The target, a DUF1971 domain-containing protein from Pseudomonadota: MTAPYKSTPQFTENSLPDALRNAHNTKEGVWGLLVVEEGTVRLVFHDPARTIHVRPDQPAVIPPQAIHHVEIDGPMRMHVEFYQSEPSPPVA

The starting binder, a 116-residue nanobody (VHH): QLQLVESGGGLVQAGGSMRLSCAASGTIDGYLTGWHRQAPGKQRELVAKILGTYIEYDDSVKGRFTISRDNTKNTVYLQMNSLKVEDTAVYYCAAFDIVRGGDPYWGQGTQVTVSS

In silico complex, binder last:
């Protein structure tokens, strides 16, 4: 299991930056992990199109360069972790 | 490709105030920005960081330092009040792209010297 090299601060439904709510992707070689501490969010990938409902026990892996955005479904707390290799989140 | 340039450092008497500025070459929207400092013989340490309404301070500067930023000027500020000799360090501006990740960008640093 690798550790993240950087993490964002914790965001709420009131503080999630617009940049994460619009189409974006990580740099080549950079993996993301969307971690929900409370509530739920939708992680929407664009190609192929799919939506993941991310919950506190189920962090979601974001592959390098995959175009995605985050959608809010009510009160929540989340953060994003960045890795230089594919993360292996703990089994819930 | 984001470039950061610090200014405002110098010599100040203990108890005094100083304001540091960090001008970015482009938009800092989507960046977690902040200040770190490195005293001689010590590791670089976080002083303060800001993204939107999120602000974090190292305990040693809480109540004395205030971080702010102006997204329209792509500038991050550090207001330092009640300065102590132990605040003497090179102060570095940093920016981390919370959208794309990657390595943080760093400025060249500005020296702050607090004399008794």
């Amino acid at each position: 299991m690798t550790a993240p090299y950087k993490s964002t601060p914790q965001f709420t439904e009131n503080s999630l930056p617009d940049a994460l709510r619009n189409a974006h992707n990580t740099k080549e070689g950079v993996w993301g992990l969307l971690v929900v501490e409370e509530g739920t969010v939708r992680l929407v990938f664009h190609d192929p199109a799919r939506t993941i409902h991310v919950r506190p026990d189920q962090p979601a892996v974001i592959p390098p360069q995959a175009i995605h955005h985050v959608e809010i479904d009510g009160p929540m707390r989340m953060h994003v972790e960045f890795y230089q290799s594919e993360p292996s989140p703990p089994v819930a | 490709q984001l470039q950061l340039v610090e200014s405002g450092g110098g010599l100040v008497q203990a108890g005094g105030s100083m304001r540091l500025s960090c001008a970015a070459s482009g938009t800092i929207d989507g960046y977690l920005t902040g200040w770190h400092r490195q005293a001689p013989g010590k590791q670089r340490e976080l002083v303060a960081k800001i993204l939107g309404t999120y602000i974090e301070y190292d305990d040693s500067v809480k109540g004395r330092f205030t971080i702010s930023r102006d997204n329209t000027k792509n500038t991050v500020y550090l207001q330092m009040n009640s300065l102590k000799v132990e605040d003497t360090a090179v102060y570095y501006c940093a920016a981390f792209d919370i959208v794309r990740g990657g390595d943080p960008y760093w400025g060249q640093g500005t020296q702050v010297t607090v004399s008794s």

Both chains are numbered sequentially, with no antibody numbering scheme. The site on the target includes strand residues Y5, K6 and F82, a loop carrying T8, P9 and F11, helical L20, and a second loop with H24 and K27. At the start, the binder's L32 (CDR1), L51 and Y54 (CDR2) gather around target P9, while CDR3, from F96 to G102, covers most of the rest. Every structure and binding outcome here is computed, not measured.

## Round 1: L32F

Does L32F raise predicted binding?

Result: It doesn't; it lowers it sharply. Binder L32 rests against target P9, and with phenylalanine there the complex has no reliable pose. The aromatic ring may be too bulky for the space beside the proline.

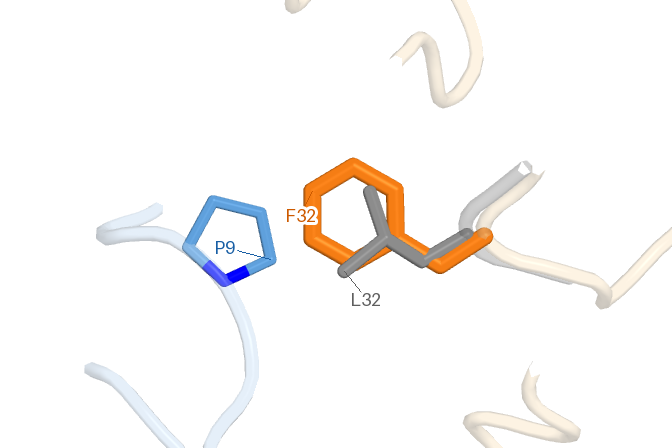
L32F beside target P9, with the old side chain in gray, the new one in orange and the target in blue. Here and below, any dashes link polar atoms that lie close in one sampled model; some don't hold up in repeat predictions, and the text doesn't count them.

## Round 2: F96I

What happens to binding in the F96I variant?

Result: It is predicted to fall a long way. Binder F96 lies against target K6 and F82, whereas the isoleucine variant cannot be placed with confidence. A flat ring probably fits a lysine's hydrocarbon stem and another ring better than a branched chain does.

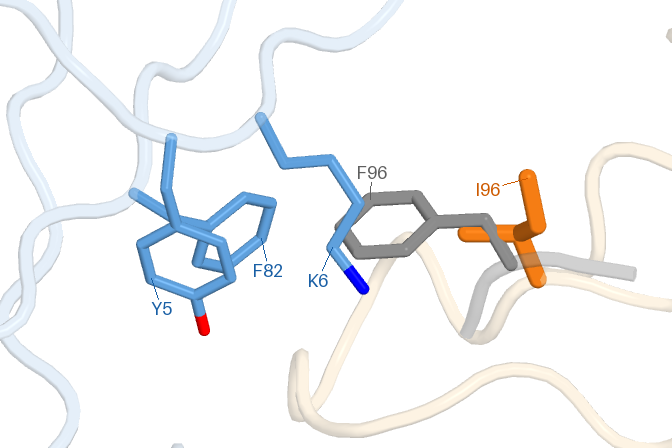
F96I with target Y5, K6 and F82.

## Round 3: V99L

Does the V99L variant bind more tightly than the running best, still the starting design?

Result: Yes, more tightly, by prediction. Binder V99 touches only target H24. Leucine keeps that contact and reaches A19 and L20 on the target's helix, while binder I98 picks up target P17. The extra carbon plausibly buries more nonpolar surface. V99L is carried forward.

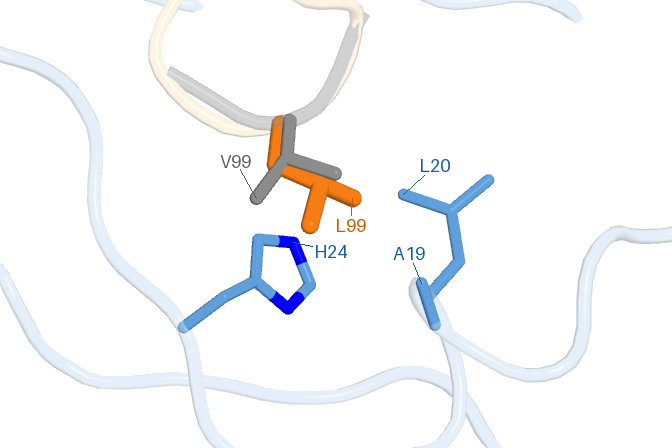
V99L with target A19, L20 and H24.

## Round 4: L32V

Does the L32V variant hold onto the target as well as before?

Result: No, it is expected to hold on less well. Valine still meets target P9, so the contacts alone don't explain the loss. Taken with L32F, this suggests that leucine's size and shape suit the spot.

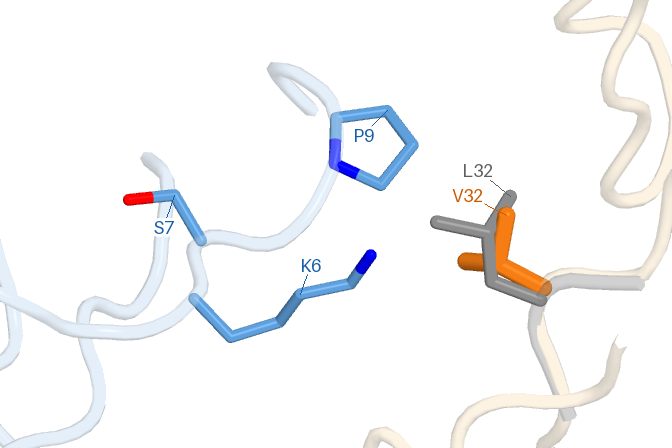
L32V with target K6, S7 and P9.

## Round 5: R100W

Does the nanobody bind better with R100W?

Result: No, predicted binding is far worse. Tryptophan keeps arginine's packing and backbone hydrogen bond with target K27 and adds target T26. New backbone bonds form to target Y5 and K6, but binder L51 loses target P9, and binder F96 loses target K6 and F82. Accommodating the large ring seems to cost more valuable packing elsewhere.

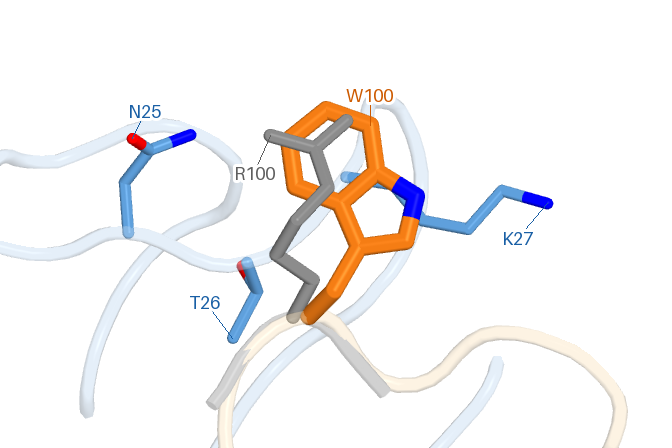
R100W with target N25, T26 and K27.

## Round 6: G102L

Quick question: does G102L improve binding?

Result: No, modelled binding is worse. Binder G102 makes a backbone hydrogen bond to target Y5; leucine instead lies against target K6, S7, T8 and F82. Binder G101 takes over the bond, and binder D103 forms a salt bridge with target K27. However, binder F96 loses both its partners and binder L51 leaves target P9. Leucine appears to compete with F96 for the same surface.

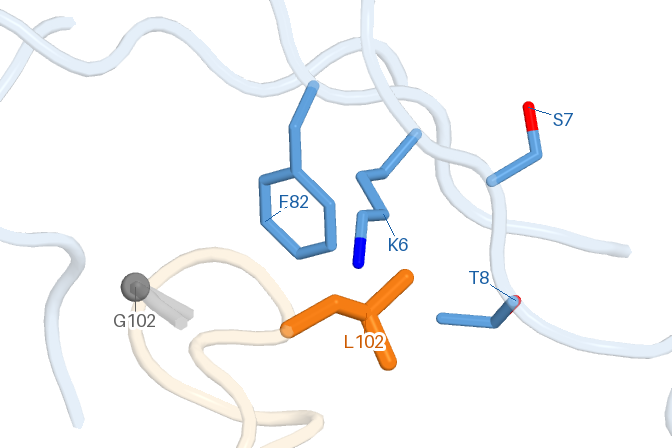
G102L with target K6, S7, T8 and F82, the old binder overlaid on the new pose.

## Round 7: G30Y

Does G30Y raise predicted binding?

Result: It does. Binder G30, in CDR1, has no consistent contact, while tyrosine settles against target A19. The ring likely covers more of the nonpolar helix surface that binder L99 already touches. G30Y joins V99L in the running best.

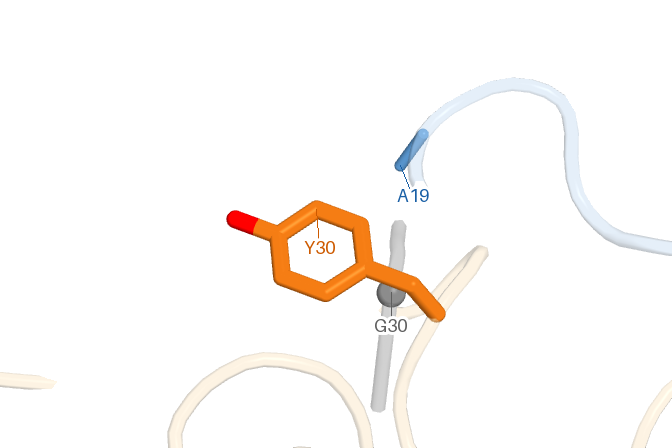
G30Y with target A19.

## Round 8: L99Y/G101Y

What happens to binding with L99Y/G101Y?

Result: It is predicted to drop steeply. Beforehand, binder L99 sits against target A19, L20 and H24, and binder G101 just grazes target Y5, K27, V30 and F82. With two tyrosines, no dependable pose emerges. Crowding is plausible, but neither substitution can be blamed alone.

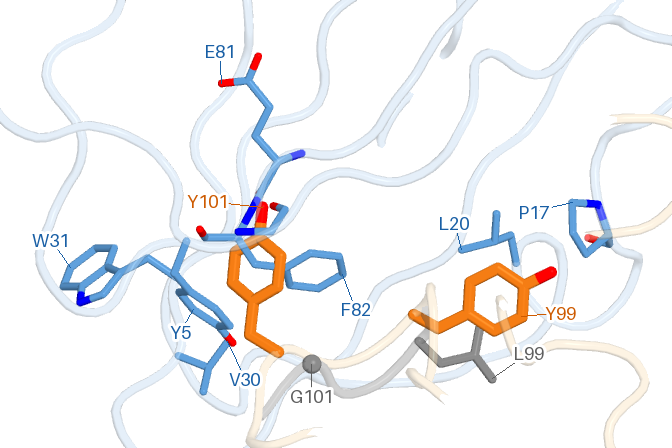
L99Y/G101Y overlaid on the earlier design's pose, with target residues including Y5, L20, V30 and F82.

## Round 9: F96E

Does the F96E variant bind more tightly than the running best?

Result: No, less tightly, as computed. Glutamate gives up the ring's contacts with target K6 and F82 and finds no steady partner, despite the lysine's opposite charge. The binder's CDR2 contacts rearrange, with L51 trading target F11 for P17, and binder G102 loses its bond to target Y5. This patch seems to reward packing more than charge.

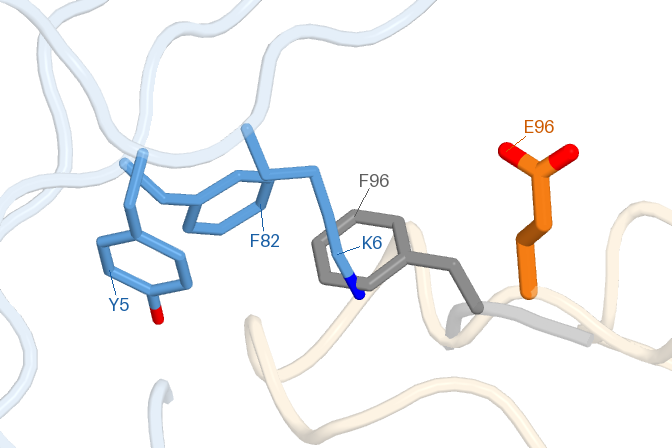
F96E with target Y5, K6 and F82.

## Round 10: F96R

Does the F96R variant hold on as well as before?

Result: No, its predicted hold is much weaker. Phenylalanine's fit against target K6 and F82 gives way to an uncertain pose. Arginine removes the aromatic ring and brings a positive charge that the lysine may repel.

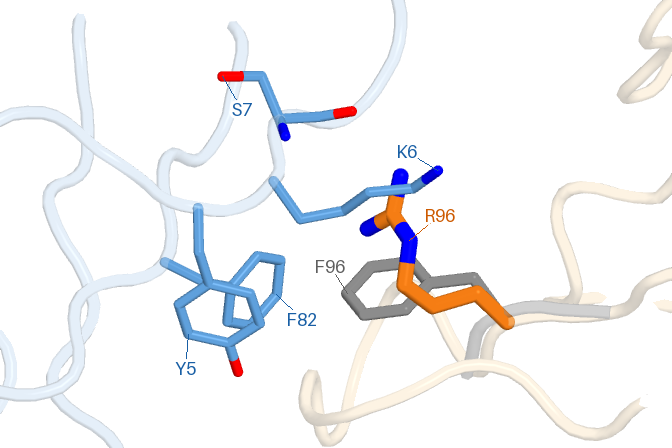
F96R overlaid on the earlier design's pose, with target Y5, K6, S7 and F82.

## Round 11: R100I

Does the nanobody bind better with R100I?

Result: No, predicted binding is about the same. Isoleucine keeps both the packing and the backbone-to-backbone hydrogen bond with target K27, so arginine's charge looks dispensable. The running best retains R100.

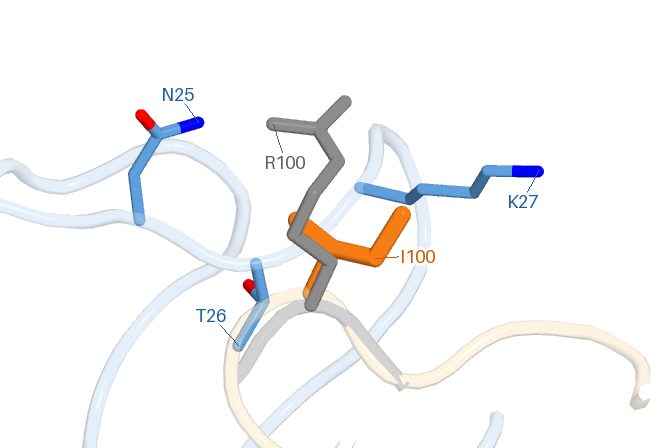
R100I with target N25, T26 and K27.

## Round 12: L51A/R100S

Quick question: does L51A/R100S improve binding?

Result: No, modelled binding is far worse. Serine preserves arginine's contacts with target K27, but alanine loses leucine's hold on target P9 and F11. The bond to target Y5 also shifts from binder G102 to G101. The lost CDR2 packing is a plausible cause, though neither substitution is tested alone.

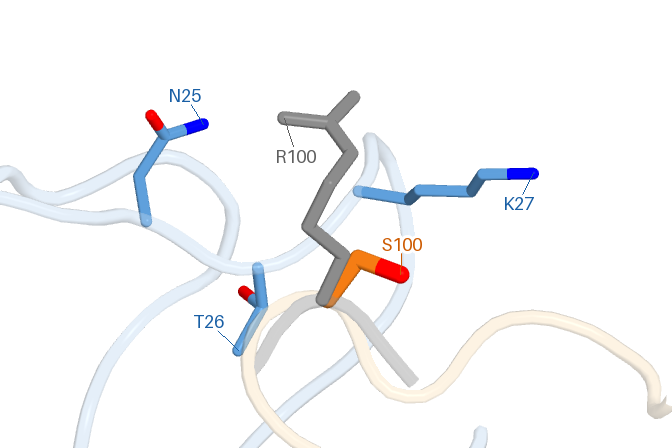
R100S with target N25, T26 and K27.

## Round 13: D103E/P104D

Does D103E/P104D raise predicted binding?

Result: It does. Neither original CDR3 residue contacts the target steadily. Binder E103 doesn't either, but binder D104 forms a salt bridge with target K6, pairing with its charge while binder F96 stays in place. That may explain the gain, although the two substitutions' effects can't be separated. Both are carried forward.

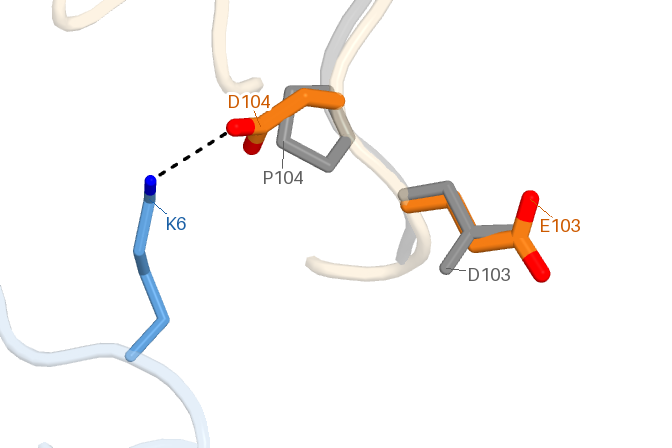
D103E/P104D with target K6.

## Round 14: Y54F

What happens to binding in the Y54F variant?

Result: It is expected to stay put. Either ring leans on target P9, which suggests that tyrosine's hydroxyl adds little. The running best keeps Y54.

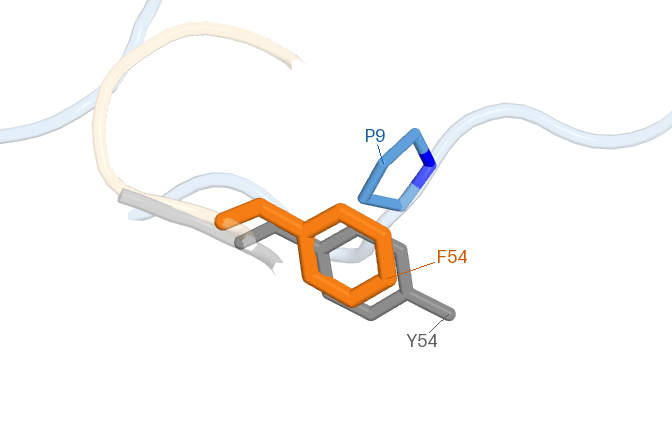
Y54F with target P9.

## Round 15: G102D

Does the G102D variant bind more tightly than the running best?

Result: No, less tightly, by prediction. Aspartate only brushes target K27, and the backbone bond to target Y5 passes from binder position 102 to G101. As with G102L, a side chain may disturb a loop shape that glycine allows.

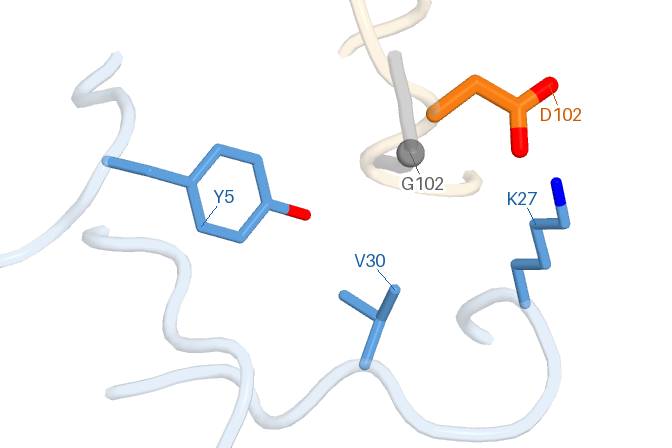
G102D with target Y5, K27 and V30.

## Round 16: R100P

Does the R100P variant hold on as well as before?

Result: No, its predicted hold is far weaker, and no trustworthy pose is found. Binder R100 pairs backbone to backbone with target K27. Proline lacks an amide hydrogen and restricts the backbone, either of which could disrupt that pairing.

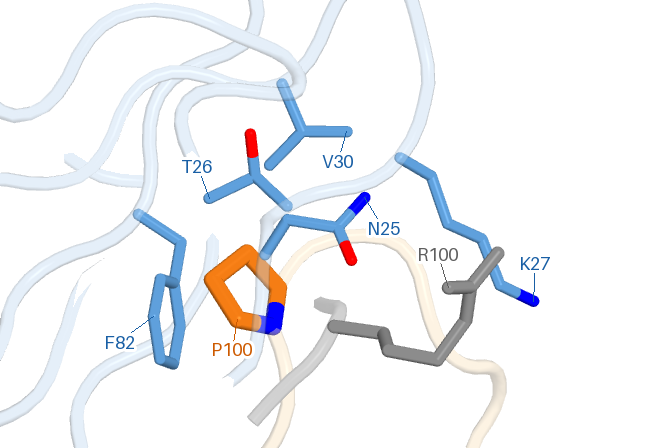
R100P with target N25, T26, K27, V30 and F82.

## The overall best

The best design is V99L/G30Y/D103E/P104D. It is predicted to bind far better than the start, with a confidently modelled interface.

Its sequence: QLQLVESGGGLVQAGGSMRLSCAASGTIDYYLTGWHRQAPGKQRELVAKILGTYIEYDDSVKGRFTISRDNTKNTVYLQMNSLKVEDTAVYYCAAFDILRGGEDYWGQGTQVTVSS

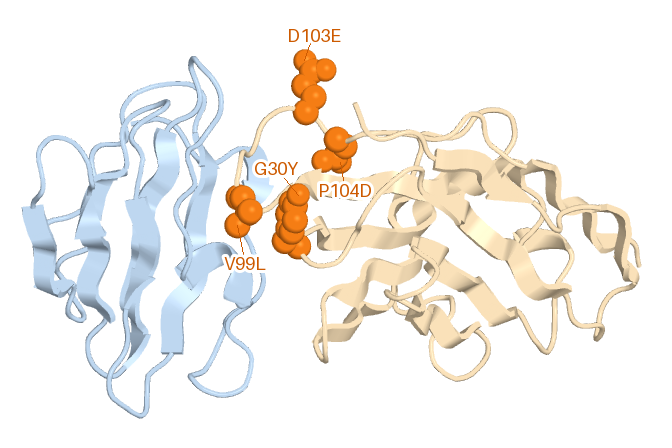
The whole final complex, with the target in pale blue, the binder in pale orange and side chains changed from the start as orange spheres.

## What this target wants

The predictions favor well-fitted nonpolar side chains. Binder F96, against target K6 and F82, outperforms branched, acidic and basic replacements. Around target P9, the favored binder residues are leucines at 32 and 51 and a ring at 54, with or without a hydroxyl. Binder I98 covers target T8 and P17, while leucine at binder position 99 and tyrosine at 30 extend the interface onto the target's helix.

For polar contacts, the predictions favor a backbone at binder position 100 that can pair with target K27, where arginine and isoleucine serve equally, and glycine at 102 bonding to target Y5. They also favor aspartate at binder position 104 near target K6, at least alongside binder E103.

In the binder, they argue against enlarging or shrinking L32, putting tryptophan or proline at 100, adding a side chain at 102, and the pairs L99Y/G101Y and L51A/R100S. New contacts appear to help when they leave the existing packing intact.